Side-chain swaps in an antibody against an L7Ae-family protein

The target was a ribosomal protein L7Ae/L30e/S12e/Gadd45 domain-containing protein from Candidatus Pacearchaeota.

Target sequence: MVVELKKSIDAGKVFFGIRQSLKNSGRLKRTYIPSDAREETIEMLKKNKIEFDVLEVSKEEAAQKLELDFLCEVFGMRK

Starting antibody Fv, numbered sequentially along each chain: VH: QVQLVQSGAEMKKPGASVKVSCKASGYTFTDHNMHWVRQAPGQGLEWMGWILPKHDIANYAQKFQDWVTMTRDTSINTAYMELRLRSDDTAVYYCARITFEGSYYQFGDWGQGTLVTVSS VL: DIQMTQSPSFLSASVGDRVTITCRASQGIYDALAWYQQKPGKAPKLLIYAASSLWRGVPSRFGGSGSGTEFTLTISSLQPEDFATYYCQQQVRTPFTFGPGTKVEIK

In silico complex, binder last:
Amino acid sequence: MVVELKKSIDAGKVFFGIRQSLKNSGRLKRTYIPSDAREETIEMLKKNKIEFDVLEVSKEEAAQKLELDFLCEVFGMRK
Amino acid sequence: QVQLVQSGAEMKKPGASVKVSCKASGYTFTDHNMHWVRQAPGQGLEWMGWILPKHDIANYAQKFQDWVTMTRDTSINTAYMELRLRSDDTAVYYCARITFEGSYYQFGDWGQGTLVTVSS
Amino acid sequence: DIQMTQSPSFLSASVGDRVTITCRASQGIYDALAWYQQKPGKAPKLLIYAASSLWRGVPSRFGGSGSGTEFTLTISSLQPEDFATYYCQQQVRTPFTFGPGTKVEIK
């Protein structure tokens, strides 16, 4: 999961955040959320019928392992 | 020194449940996820799922989704795997702790395994 | 799900032999592949992660290579303690599937 997401980020094939993922929901092949994603974020994904998998890392750990300089609760992987 | 000590062997009948424990020591239990892997006698390894002890969140392989529950008790640094048993669930059940190098997974620490025998 | 295969299923070798084991994935997995050694009655032992990175404490005679869908574990000079079953595992997506194993026995 984390490796696939890292490779997709490096290839420029990831939408960061709930707004971008909702806007592009028809173009997603897989959606990831960190283990400590807020309940509001989870509810928003369910409400919009976006399937997601939970990463084995917190937001902070995800930023570190994915080499991001920001925290992110939703990673939309583009088709 | 990381140690994962699992509960002892179980003998069960189809339709019963088993709850296997995995007691962790030598690291901060809530900082690392626990995976469960089983191995039927003479067979290969099969990944079952993981639990995040910090948030009590579990994710299961689809084939186990209706049969397995993974939980934990952070007060005693213990992970649990509970399975509703069928006749083909005889296996050794392992817990494994995950660490990372960058984005890569390292299944470097394993419990000793718990044999669960299902017989009618 | 990503299917993993291994070849050979079984090999017989002598101490000092060079041993090569192949693992194949049904889909591209980049370099997200691990190798394990397992002896009877024991838990698996991590040898290699990220296709080619040696886990700490693992002897340098073990080496891994490959990317995409085809991977190789090599033991450059087989030792008596290396007679075991070897498994690959993809770590790109859940379920993190294992190969069926390669049993290495003494000739």

All structures and binding changes described here were predicted by computation, and none was measured.

The first mutant combined heavy-chain H55Y with light-chain V92Q, and it was expected to be a far weaker binder than the starting design, which served as the baseline. The histidine had rested against target D36, while the valine touched target E4 and made a backbone hydrogen bond with target M1. The mutant could not be placed reliably on the target, so neither swap could be blamed alone. Both were dropped.

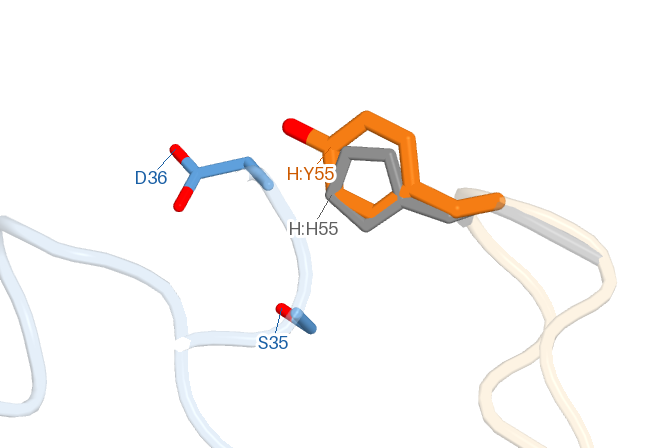
Heavy-chain H55Y overlaid on the earlier pose near target S35 and D36, with the old side chain gray, the new one orange and target residues blue. Dashes in these pictures mark polar contacts in a single prediction; a bond that most other predictions lack is treated as absent in the text.

Heavy-chain H35G left predicted affinity about the same. Glycine gave up the histidine's hydrogen bond to target E56, but the antibody shifted, and new hydrogen bonds joined heavy-chain N33 to target K65 and light-chain Y30 to target E4. These may have offset that loss and others elsewhere. The baseline was unchanged.

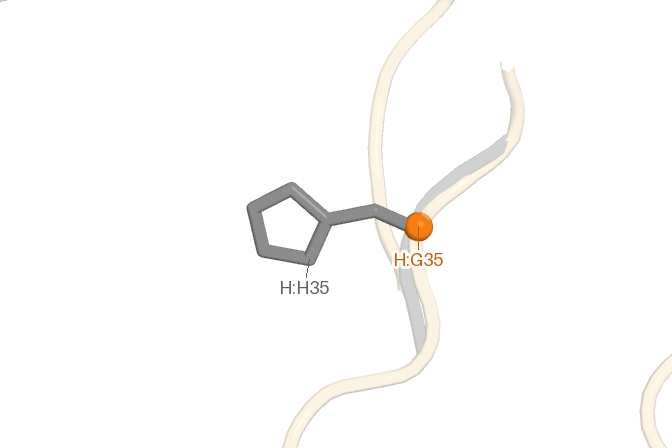
Heavy-chain H35G, with the old antibody overlaid on the new pose.

A mutant carrying heavy-chain N33V and I57V with light-chain V92L was predicted to boost binding. Heavy-chain V33 stayed against target E56 without the asparagine's hydrogen bond to its backbone, and heavy-chain V57 settled onto target V54, which the isoleucine had only grazed. Light-chain L92 reached target V3 as well as E4, though the backbone bond to target M1 was absent in this model. Better nonpolar packing plausibly outweighed the lost bonds, but no single swap could be credited. All three entered the baseline.

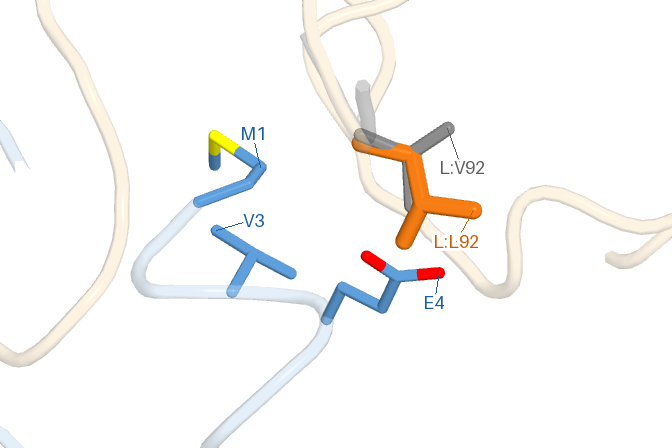
Light-chain V92L beside target M1, V3 and E4.

With heavy-chain F100Q, predicted affinity increased. The phenylalanine in CDR-H3 had lain against target V2, V57 and K65, whereas the glutamine made only glancing contact. The antibody moved, bringing heavy-chain V33 onto target V54 and heavy-chain W50 onto target F52, and heavy-chain H35 gained a hydrogen bond to target E56. Although some other contacts were lost, the benefit probably came from this new seating. The swap was kept.

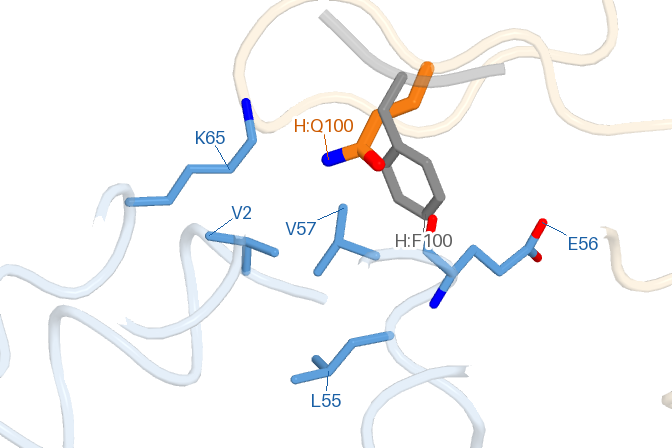
Heavy-chain F100Q near target V2, E56, V57 and K65, with the old antibody overlaid on the new pose.

Light-chain L92Y and T94V together were predicted to be severely damaging. In the baseline as now seated, light-chain L92 touched target E4 and made the backbone bond to target M1, while light-chain T94 hydrogen-bonded to target R30 and D53. Valine resembles threonine in shape but lacks its hydroxyl, and tyrosine may have been too bulky to replace leucine. No dependable pose emerged to test either explanation, and the pair was discarded.

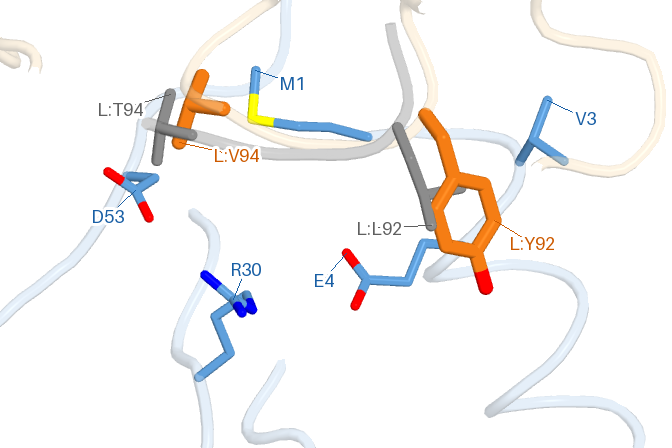
Light-chain L92Y and T94V with target M1, V3, E4, R30 and D53.

Heavy-chain D31H, in CDR-H1, was predicted to diminish binding. Both residues only brushed target S35, so the local contacts did not explain the result. Farther away, heavy-chain Y105 lost a hydrogen bond to the backbone of target L55. The aspartate stayed.

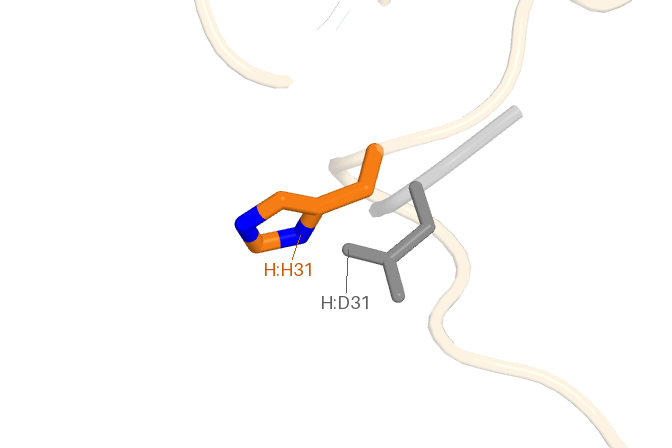
The heavy-chain D31H swap in close-up.

Pairing heavy-chain K54L with light-chain A32V was predicted to stabilize the complex. The alanine had made no consistent contact, but the larger valine reached target V3, a natural match between nonpolar side chains. Heavy-chain position 54 remained at the fringe near target S35, and neighboring heavy-chain H55 lost a hydrogen bond to target E39. The valine offered the more evident explanation, although it was never tested alone. Both swaps joined the baseline.

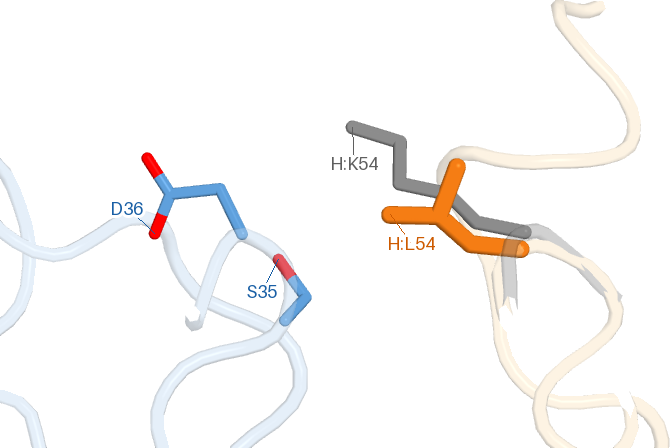
Heavy-chain K54L near target S35 and D36.

Predicted affinity decreased sharply with heavy-chain V33F. The valine had fitted against target V54 and E56, and with phenylalanine the model found no convincing arrangement of the complex. Since the smaller asparagine and valine had both been accommodated, the ring probably exceeded the available space. Valine was retained.

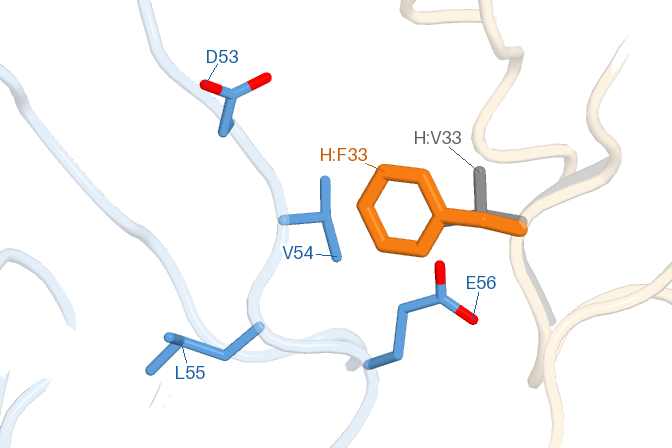
Heavy-chain V33F overlaid on the earlier pose beside target D53, V54, L55 and E56.

The heavy-chain Y105S mutant was expected to be a stronger binder. The tyrosine had touched target M1, V2, L55 and E56 and hydrogen-bonded to the L55 backbone, while serine scarcely reached E56. In return, heavy-chain Q100 closed onto target V57. The contacts alone did not account for the gain, though a smaller side chain may have relieved crowding in CDR-H3. This mutant became the baseline.

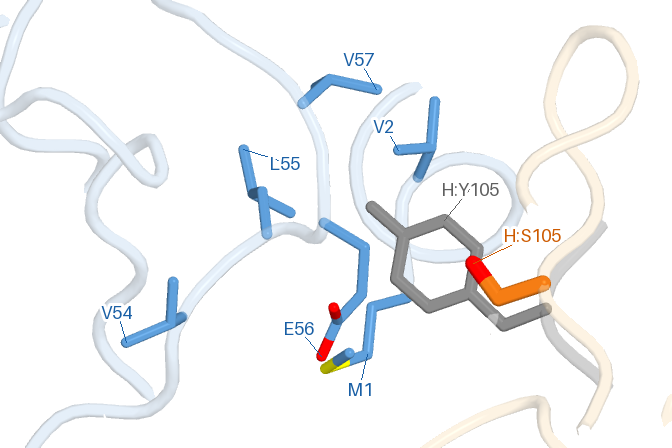
Heavy-chain Y105S with target M1, V2, L55, E56 and V57.

Heavy-chain H35Y was predicted to destabilize the complex. The histidine's hydrogen bond to target E56 disappeared, and the tyrosine only skimmed target M1, V54 and E56. Glycine had been tolerated here in the starting design, but new bonds had formed elsewhere in that case. The larger ring apparently brought no such compensation, and histidine was kept.

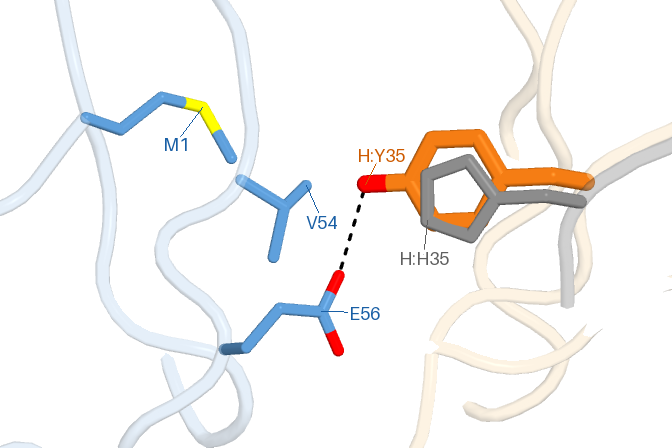
Heavy-chain H35Y near target M1, V54 and E56.

The combination of heavy-chain W50Y and V57I, both in CDR-H2, was predicted to be tolerated, with little net change. Tyrosine preserved the tryptophan's hydrogen bond to target D53 and its contact with target V54, losing target F52 but adding a bond to the V54 backbone. Isoleucine touched target I42 and F52 as valine had, but missed K46. Heavy-chain N59 also gained a bond to target D53. Gains and losses seemed to balance, and neither swap was adopted.

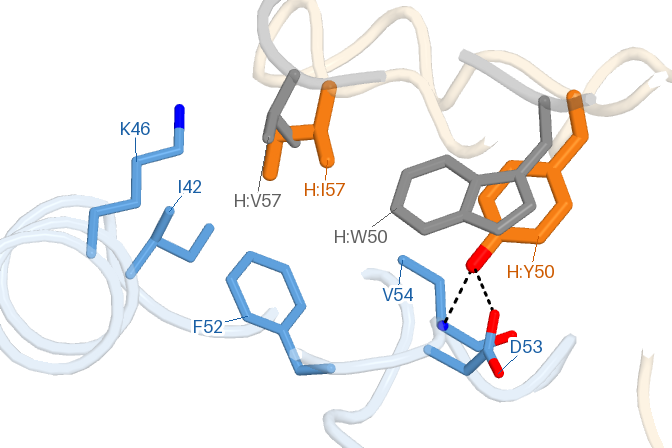
Heavy-chain W50Y and V57I with target I42, K46, F52, D53 and V54.

Heavy-chain Q100F with S103L made essentially no difference to predicted binding. The restored phenylalanine touched target V2, E56, V57 and K65, where glutamine had touched only V57, and leucine added target K65 to the serine's contact with target V2. Broader contact thus brought no evident benefit. The result also suggested that the earlier advantage of glutamine depended on its surroundings, although the second swap left this uncertain. The baseline stood.

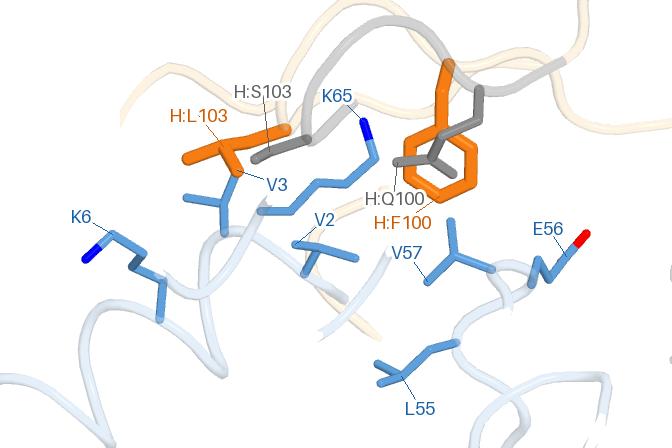
Heavy-chain Q100F and S103L near target V2, E56, V57 and K65.

A mutant joining heavy-chain Y104D to light-chain Y30D and F96L was predicted to diminish binding greatly. The three aromatic residues had rested against target V3, K7 and M1, respectively, and without them no trustworthy pose was found. Aspartate is a poor cover for nonpolar surface, and the added negative charges may also have been repelled by nearby target E4. The individual effects could not be separated, and all three swaps were dropped.

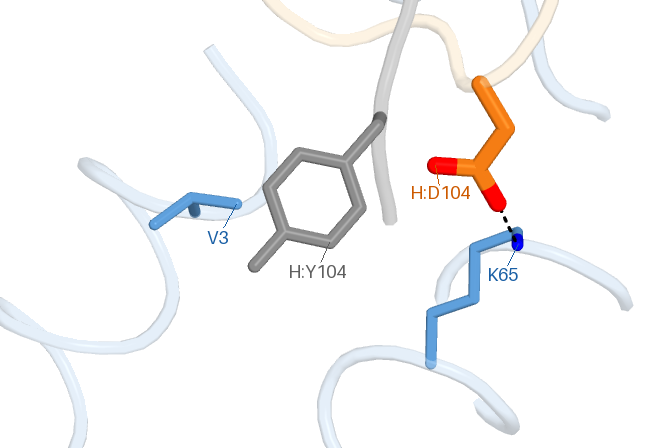
Heavy-chain Y104D with target V3 and K65.

Heavy-chain W50F was expected to give a much weaker binder. Phenylalanine still touched target V54 but lost target F52 and the hydrogen bond to target D53, and heavy-chain V57 parted from target K46. Tryptophan and tyrosine can both donate a hydrogen bond, while phenylalanine cannot. Because the tolerated tyrosine mutant had lost the same F52 and K46 contacts, the bond to D53 was the likeliest difference, although that mutant carried a second swap. Tryptophan remained.

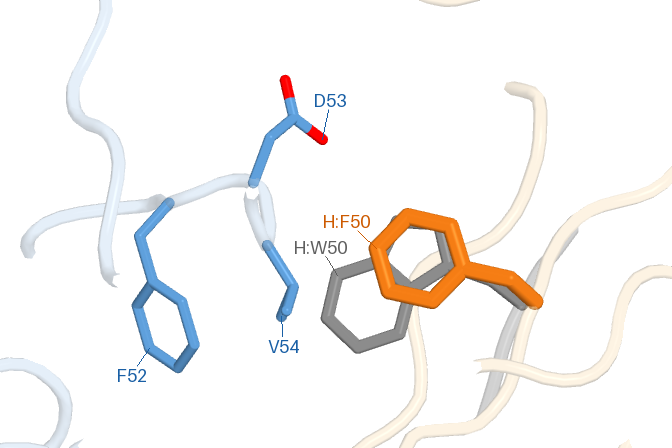
Heavy-chain W50F beside target F52, D53 and V54.

With heavy-chain L54P and S103T, predicted affinity decreased. Threonine touched target V2 just as serine had, while proline lost the leucine's faint contacts with target S35, D36 and A37. Such small differences explained little, though proline may have constrained the CDR-H2 backbone unfavorably. Neither swap was carried forward.

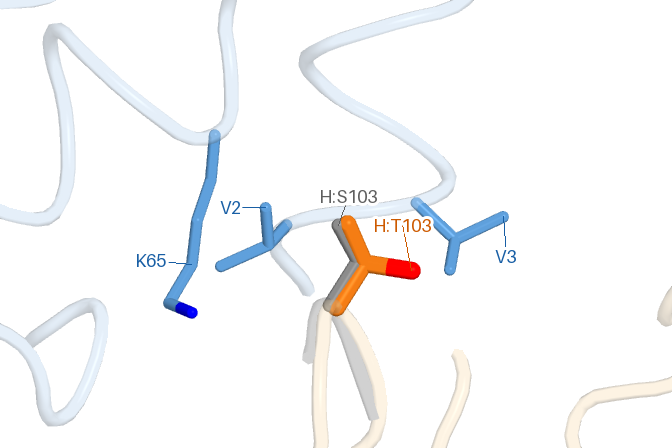
Heavy-chain S103T near target V2, V3 and K65.

The best design was therefore the baseline established by heavy-chain Y105S. It carried heavy-chain N33V, K54L, I57V, F100Q and Y105S with light-chain A32V and V92L. Its interface was modelled with confidence, and it was expected to be a far stronger binder than the starting antibody.

Final sequence: VH: QVQLVQSGAEMKKPGASVKVSCKASGYTFTDHVMHWVRQAPGQGLEWMGWILPLHDVANYAQKFQDWVTMTRDTSINTAYMELRLRSDDTAVYYCARITQEGSYSQFGDWGQGTLVTVSS VL: DIQMTQSPSFLSASVGDRVTITCRASQGIYDVLAWYQQKPGKAPKLLIYAASSLWRGVPSRFGGSGSGTEFTLTISSLQPEDFATYYCQQQLRTPFTFGPGTKVEIK

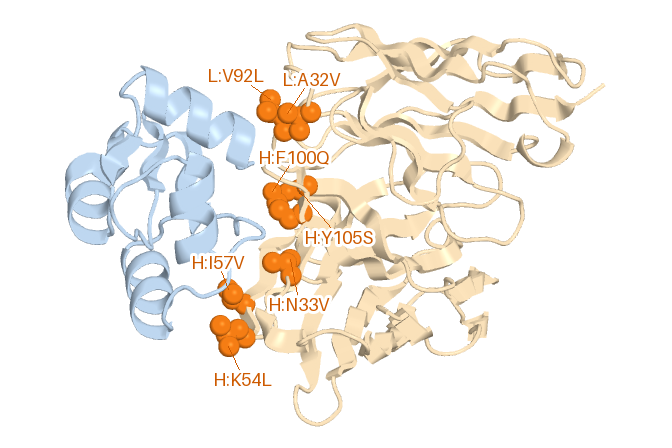
The whole final complex, with the target pale blue, the antibody pale orange and side chains that differ from the start as orange spheres.

Overall, the predictions favored compact nonpolar contacts supported by hydrogen bonds to the target's acidic residues. Along target F52 to E56, they favored an aromatic hydrogen-bond donor at heavy-chain position 50 facing target D53, histidine at heavy-chain 35 facing target E56, and a small side chain such as valine at heavy-chain 33. Heavy-chain H55 and an aliphatic residue at heavy-chain 57 covered the area around target I42.

At the target's N-terminus, the favored design placed light-chain V32 and L92 against target V3 and E4 and kept the aromatic rings of heavy-chain Y104 and light-chain Y30 and F96. Light-chain T94 supplied a polar partner for target R30 and D53. In CDR-H3, the predictions preferred serine to tyrosine at heavy-chain 105 and gave no reward for added nonpolar bulk at heavy-chain 100 and 103 together.

The clearest things to avoid, according to the predictions, were phenylalanine at heavy-chain 33 or 50, tyrosine at heavy-chain 35 and histidine at heavy-chain 31. Combined swaps raised less specific warnings against tyrosine or glutamine at light-chain 92, loss of the hydroxyl at light-chain 94, proline at heavy-chain 54, tyrosine at heavy-chain 55, and acidic replacements for the tyrosines facing the target's N-terminal helix.